User: The target is the STAS domain-containing protein from Nocardia.

Target sequence: MNADASPHPEEPDVHLRVTLRGESLDFAACLTSALVFVQEQQQRRYIDSVSVIPGATTGLDRLPNERLYEGP

Starting minibinder: MVILAKNKKEAREKMKEYYRENEEKLLKKGYIDVLLINEDDGKFYVMRFNLKEKGYLPVEWSVSESTFEGLKKVLEQ

This is the structural model for those sequences.
């Protein structure tokens, strides 16, 4: 049970794949943080891409600074 | 469960129907998400309707098609 790691344990977790310079990193994030993160990355010059990968998030590291991606 | 809409008016109508059918559960949650494939601009959105605010004013996230499809699959499970 990773409730303390997720800012919103009641939400489904989303598998985010972040690509930087051809390297892929995979994270879990709650739905709210994932949506905010994806929106912000559409305007960023630093990260090549972010993708939502279907499936279980078991074993994935949490998105760095997940709690800072606050929704409305 | 996934709510899909083709424009913002339809999104609001479907949100209200879903809320009516699931009122107790959704009042505790406080919001309803609708996935929008907006025919007016050809773009993909997630609309989050705030059930705790009079008028249920939504917040919108514009996302890529691939992100939209991934989110749809996550929410269907």
């Amino acid at each position: 049970m990773n409730a303390d790691a997720s800012p919103h344990p009641e939400e489904p977790d989303v598998h985010l794949r972040v690509t930087l310079r051809g390297e892929s990193l995979d994270f879990a994030a709650c739905l709210t943080s994932a949506l905010v993160f994806v929106q912000e990355q559409q305007q960023r010059r630093y990260i090549d891409s972010v993708s939502v990968i279907p499936g279980a998030t078991t074993g994935l590291d949490r998105l760095p600074n997940e709690r800072l991606y606050e929704g409305p | 469960m996934v709510i899909l809409a083709k424009n913002k008016k339809e999104a609001r109508e479907k949100m209200k129907e879903y809320y009516r059918e699931n009122e107790e559960k959704l009042l505790k949650k406080g919001y309803i998400d609708v996935l929008l494939i907006n025919e007016d601009d050809g773009k993909f959105y997630v609309m989050r309707f705030n059930l705790k605010e009079k008028g249920y004013l939504p917040v919108e996230w514009s996302v890529s098609e691939s992100t939209f499809e991934g989110l749809k699959k996550v929410l269907e499970q």

All structures and outcomes here are computed predictions, untested by experiment.

What happens with Y31R and G70K in the binder?

Model: This mutant is predicted to bind more weakly, so the starting design remains the current lead. Binder Y31, on strand 2, hydrogen-bonds to target E11, while G70, in helix 2, grazes target V52. Lysine may crowd that spot, but the mutant has no reliable placement to show it.

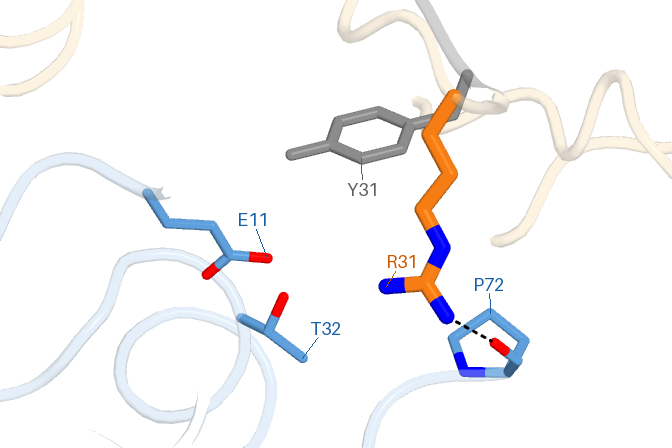
Close-up of Y31R, with the old side chain gray, the new one orange, and target E11, T32 and P72 blue. Here and below, any dashes link polar atoms that lie close in one sampled model; the text counts only contacts that most of the models share.

User: What about K73I with L75T?

Model: Predicted binding is weaker. In the current lead's helix 2, K73 rests against target P54, and L75 lightly meets target P12 and L31. The new contacts are uncertain, though losing lysine's reach or leucine's nonpolar bulk could loosen this end of the helix.

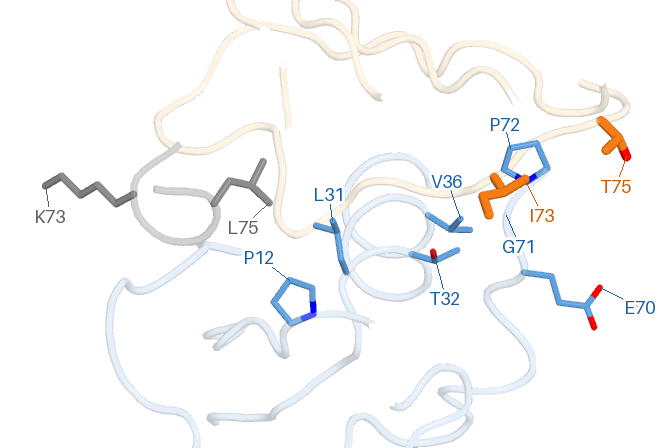
K73I and L75T overlaid on the earlier pose, with target residues including P12, L31 and P72.

User: And V59L with L71A?

Model: The pair is predicted to bind more weakly. Binder V59, on strand 4, lies against target P72, and L71, in helix 2, against target V52. The mutant cannot be placed with confidence. Alanine may leave a hydrophobic gap, or the larger leucine at 59 may fit poorly.

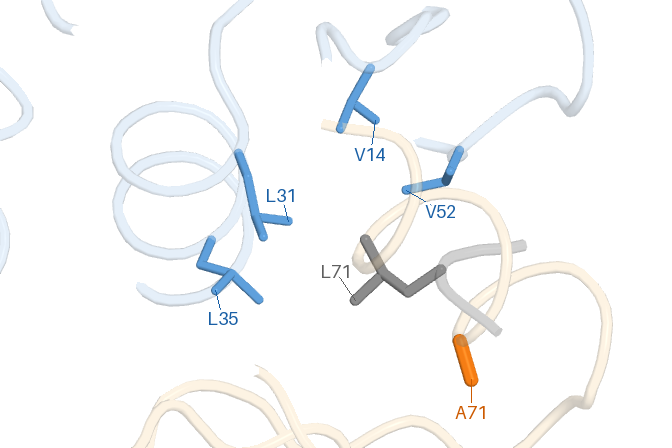
L71A overlaid on the earlier pose, with target V14, L31, L35 and V52.

User: How do Y31Q and T67S fare?

Model: This mutant is predicted to bind more tightly and becomes the current lead. Q31 gives up the hydrogen bond to target E11 and finds no lasting partner. In helix 2, T67 only skims target V38, V50 and V52, whereas S67 settles against V52. Binder V74 also gains packing with target V14. Dropping threonine's methyl group may let the helix sit closer, although neither mutation is tried alone.

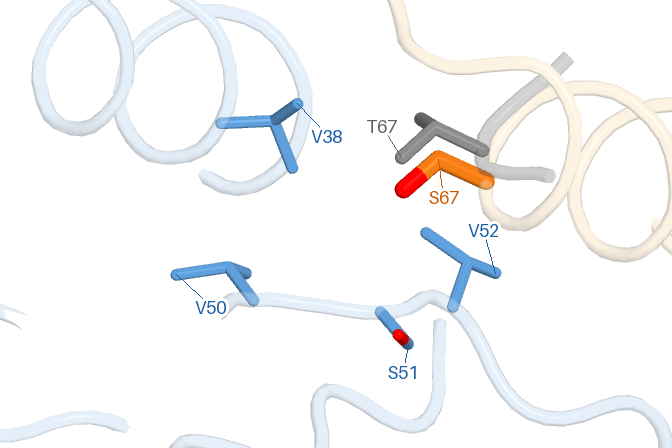
T67S with target V38, V50, S51 and V52.

User: What do E60T, S64D and L71F do?

Model: Together they tighten predicted binding, and all three carry forward. Where L71 meets target L35 and V52, F71 spreads across V14, L31, A34, L35, V38 and V52. Binder position 60 still grazes target Q39, and loop position 64 shifts its light contact from target Q42 and V50 to V38 and Q42. Elsewhere, binder R48 gains a salt bridge with target E11, while S67 eases off target V52. An aromatic ring covering a broad hydrophobic patch is a plausible explanation, but the credit belongs to the set.

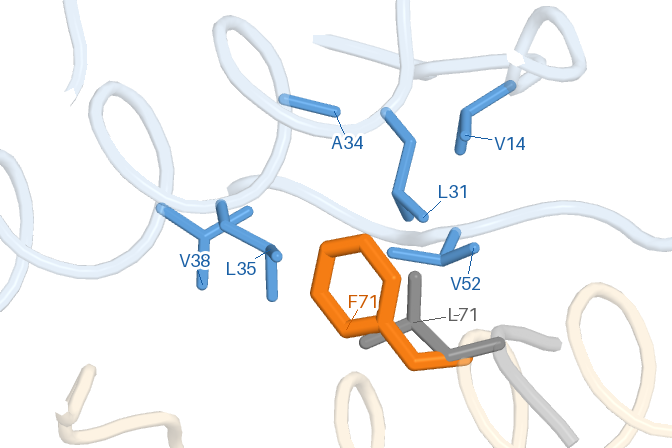
L71F with target V14, L31, A34, L35, V38 and V52.

User: What about W61F and V74E?

Model: The mutant is predicted to bind much more weakly. In the current lead, W61 on strand 4 covers target L35, V36 and Q39, and V74 sits against target P12 and V14. No dependable arrangement emerges for the mutant. Phenylalanine offers less surface than tryptophan, and glutamate brings charge to a nonpolar contact, so either could be costly.

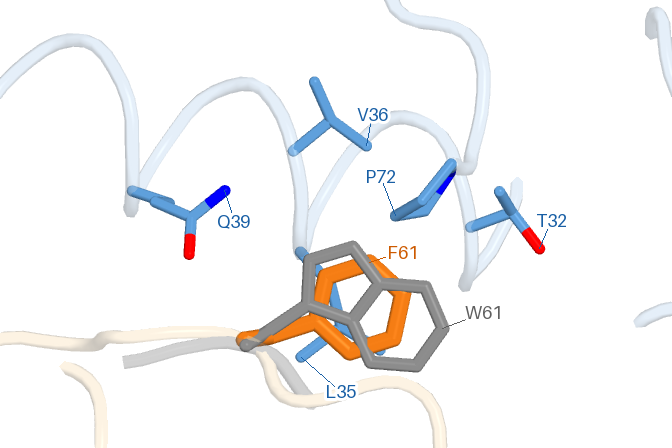
W61F with target T32, L35, V36, Q39 and P72.

User: And D64S with S67T?

Model: Restoring these two starting residues makes predicted binding far weaker. Binder D64 only brushes target V38 and Q42, and S67 does the same with target V38, V50 and V52. The mutant's placement is unresolved, and such light contacts do not explain so large a loss.

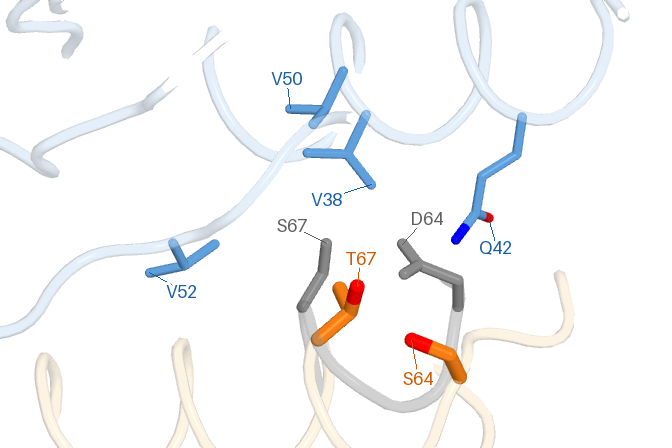
S67T and D64S with target V38, Q42, V50 and V52.

User: How does G70N with L75K compare?

Model: It is expected to bind much more weakly than the current lead. G70 and L75 make glancing contact with target V52 and L31, respectively. Where their replacements sit is unclear, but an amide and a charged side chain would probably be poor partners for those hydrophobic residues.

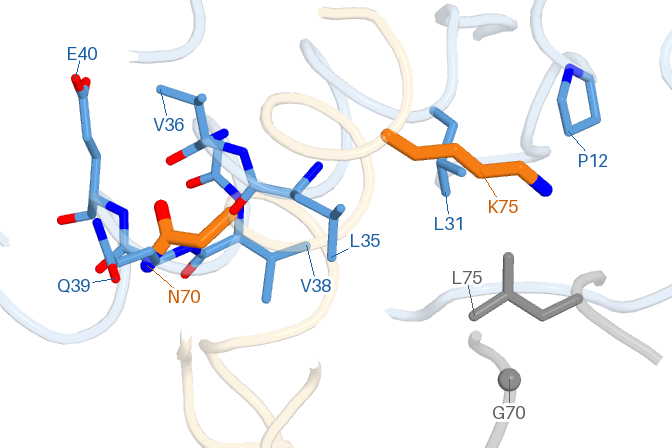
L75K and G70N overlaid on the earlier pose, with target residues including P12, L31, L35 and V38.

User: What happens with S67T and F71L?

Model: Modelled binding is far weaker. Of the target patch under F71, L71 keeps only V52, which T67 also contacts. Binder W61 gains a hydrogen bond to target Q39 but leaves V36, binder S62 loses its backbone hydrogen bond to Q39, and binder V63 comes away from target V38. This suggests that changes in helix 2 can unsettle strand 4 as well.

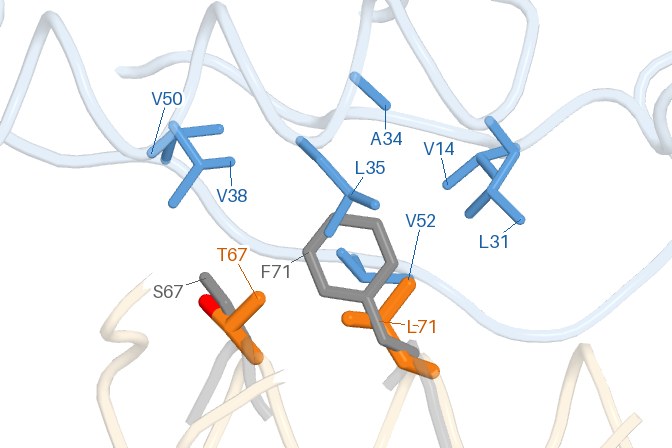
F71L and S67T with target V14, L31, A34, L35, V38, V50 and V52.

User: What about R48M with S62P?

Model: This pair is predicted to bind much more weakly. R48, on binder strand 3, forms a salt bridge with target E11 and a hydrogen bond with T32. The backbone of binder S62 hydrogen-bonds to target Q39 and Q42. The new geometry is uncertain, but methionine cannot supply arginine's charge, and proline, lacking a backbone NH, may disrupt strand 4.

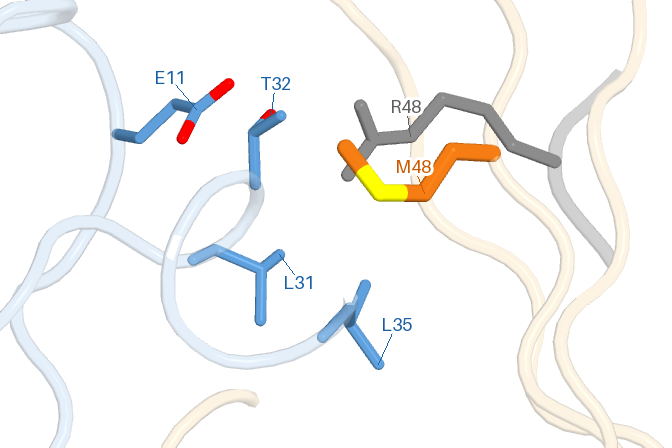
R48M with target E11, L31, T32 and L35.

User: And Q31Y with L75F?

Model: The mutant is predicted to bind more tightly and takes over as the current lead. F75 rests firmly against target L31, which L75 only grazes. Y31 lightly meets target E11, where Q31 has no lasting contact, though the starting hydrogen bond does not return. The ring at 75 may extend the hydrophobic cover beside binder F71, but tyrosine could contribute too.

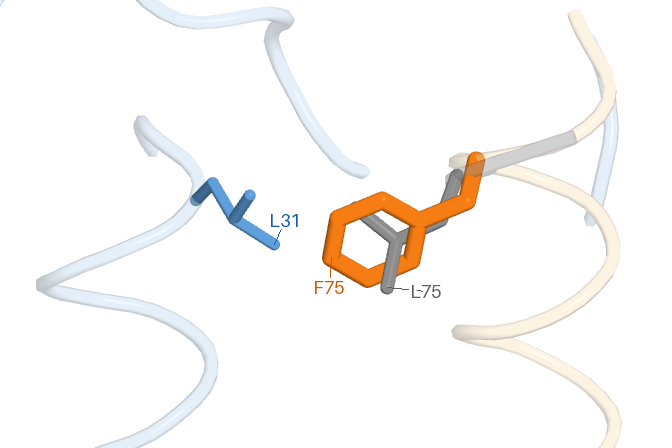
L75F with target L31.

User: What do V63L, D64R and G70P do?

Model: They weaken predicted binding sharply. In the current lead, V63 sits against target V38, G70 skims target V52, and D64 now nestles against target Q42, with both backbone and side-chain hydrogen bonds. The mutant has no trustworthy placement. Leucine may crowd the strand, arginine may disturb those bonds, and proline may distort helix 2.

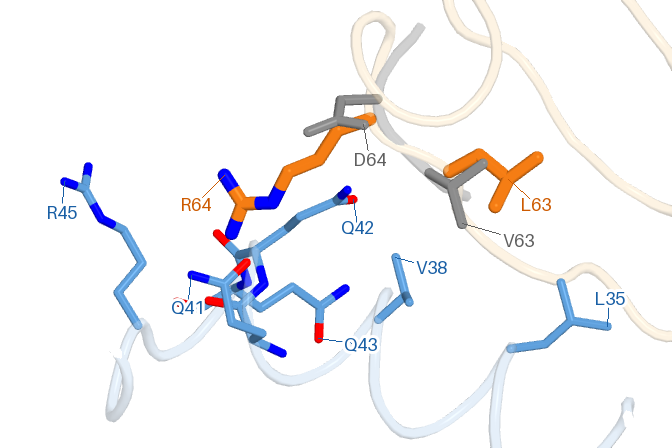
V63L and D64R overlaid on the earlier pose, with target residues including V38, Q42 and R45.

User: How do R48A and F71D fare?

Model: Much weaker binding is predicted. Alanine cannot reproduce R48's polar links to target E11 and T32, and aspartate replaces the ring covering the patch around target L31, L35 and V38. The new contacts cannot be assigned, but burying a negative charge there would probably be expensive.

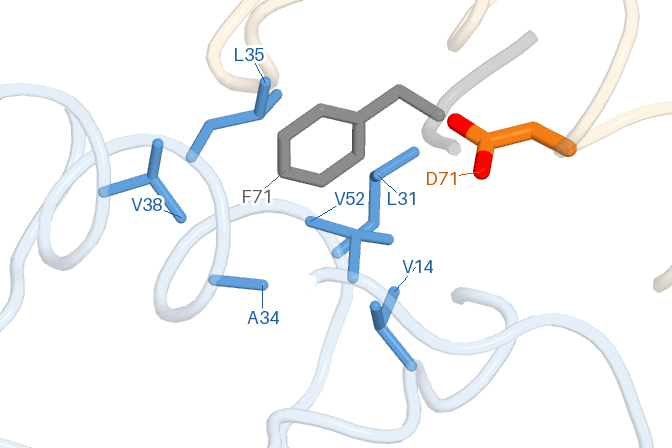
F71D overlaid on the earlier pose, with target V14, L31, A34, L35, V38 and V52.

User: What about R48W, V59Y and V63T?

Model: This mutant is expected to bind far more weakly. Tryptophan cannot form R48's salt bridge with target E11, tyrosine adds bulk where V59 meets target P72, and threonine adds a hydroxyl where V63 meets target V38. Any of these could hurt, and with the mutant's position unresolved, none can be singled out.

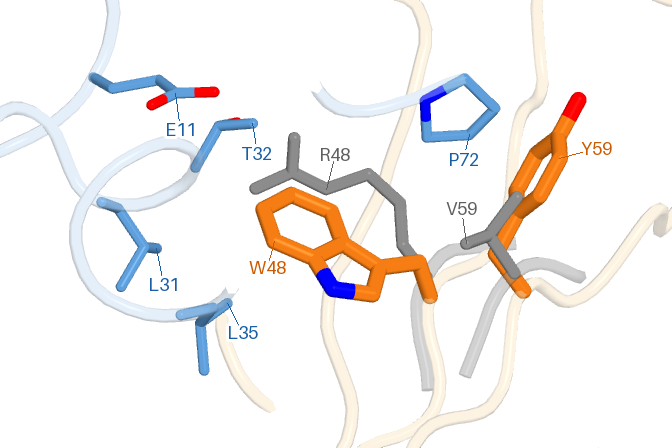
R48W and V59Y overlaid on the earlier pose, with target E11, L31, T32, L35 and P72.

User: And V59A with F71P?

Model: Predicted binding is much weaker. Alanine shortens the side chain that reaches target P72, while proline removes the ring spanning the target's hydrophobic patch and may kink helix 2. Lost packing is a reasonable inference, although no reliable complex supports it.

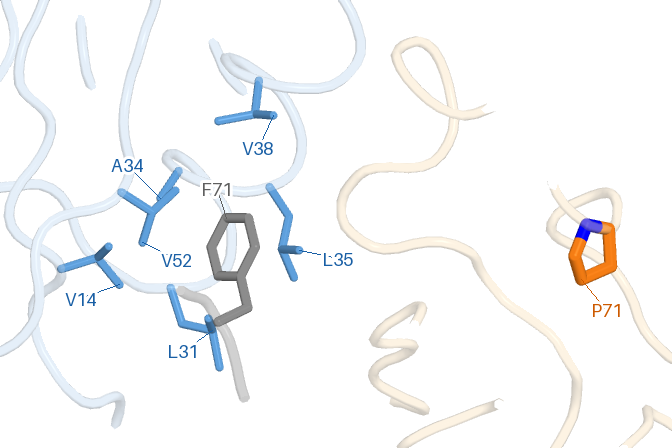
F71P overlaid on the earlier pose, with target V14, L31, A34, L35, V38 and V52.

User: How does S62P with F71L compare?

Model: It is predicted to bind far more weakly. The current lead uses S62 for a backbone hydrogen bond to target Q39 and F71 for broad hydrophobic contact, while the mutant's contacts are uncertain. Both mutants containing S62P fare badly, consistent with a disrupted strand, though each carries another mutation.

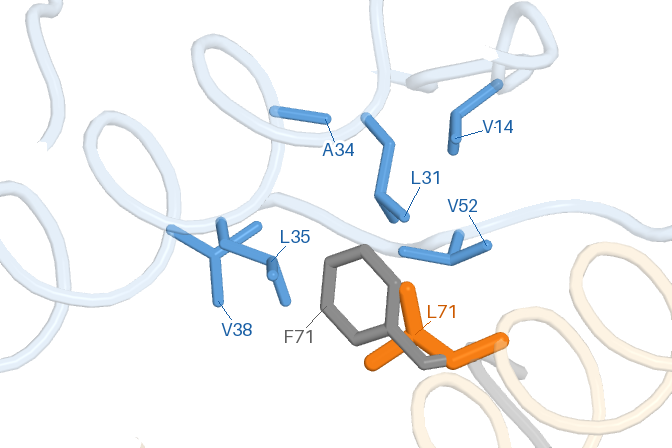
F71L with target V14, L31, A34, L35, V38 and V52.

User: What happens with F71L and K73Y?

Model: The mutant is predicted to bind about as tightly as the current lead, which stays in place. L71 retains only target L35 and V52, but Y73 keeps K73's contact with target P54 and adds G55. Binder S67 now presses against target V52 and hydrogen-bonds to its backbone, while binder D64 loses its backbone bond to target Q42. The gains may offset the losses, so the cost of leucine at 71 seems to depend on the accompanying mutations.

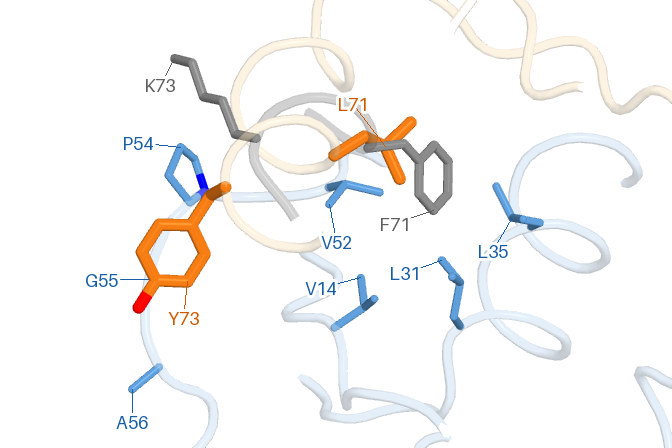
F71L and K73Y with target residues including L35, V52, P54 and G55.

User: What about S62D and D64Y?

Model: These make predicted binding much weaker. S62 hydrogen-bonds through its backbone to target Q39, and D64 bonds to target Q42. The mutant cannot be positioned reliably. Aspartate tends to suit strands poorly, and tyrosine may be too bulky to reproduce the loop's close polar fit.

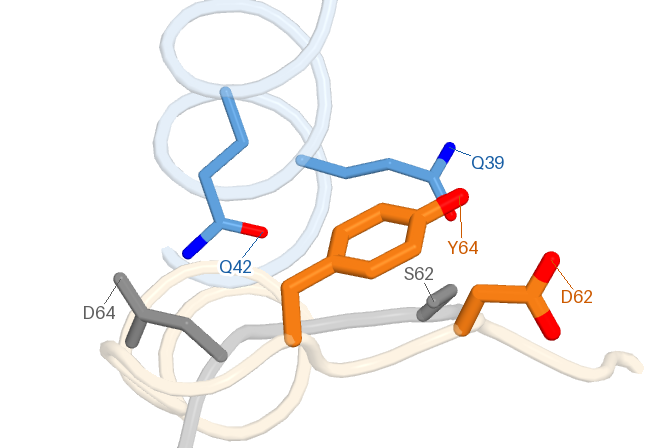
D64Y and S62D overlaid on the earlier pose, with target Q39 and Q42.

User: Which design is best overall?

Model: The current lead, carrying E60T, S64D, T67S, L71F and L75F, with position 31 back to tyrosine. It is predicted to bind far more tightly than the starting design, and its interface is modelled with confidence.

Final sequence: MVILAKNKKEAREKMKEYYRENEEKLLKKGYIDVLLINEDDGKFYVMRFNLKEKGYLPVTWSVDESSFEGFKKVFEQ

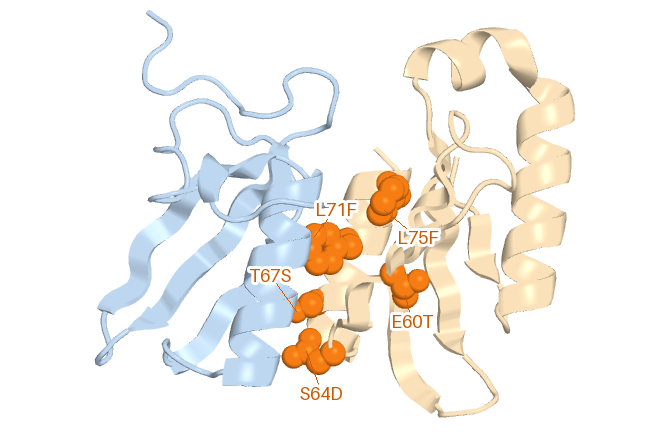
The whole final complex, with the target pale blue, the binder pale orange, and side chains that differ from the start as orange spheres.

User: What does this target want from a binder?

Model: The predictions favor broad hydrophobic cover with polar bonds around it. On binder helix 2, that means phenylalanine at 71 across target V14, L31, A34, L35, V38 and V52, another at 75 against target L31, and valine at 74 against target P12 and V14. Lysine or tyrosine at 73 can meet target P54, and small residues, serine at 67 and glycine at 70, appear to suit the approach to target V52.

On the binder's sheet, they favor a large aromatic, W61, over target L35, V36, Q39 and P72, with compact valines at 46, 59 and 63 against target L35, P72 and V38, respectively. The polar links run from positively charged R48 to target E11 and T32, from the S62 backbone to target Q39, and from D64 to target Q42.

Because the mutations come in groups, individual preferences remain inferences. Still, the predictions argue against charge at binder positions 70, 71, 74 and 75, proline in strand 4 or helix 2, a return to threonine at 67, and replacing R48 or D64.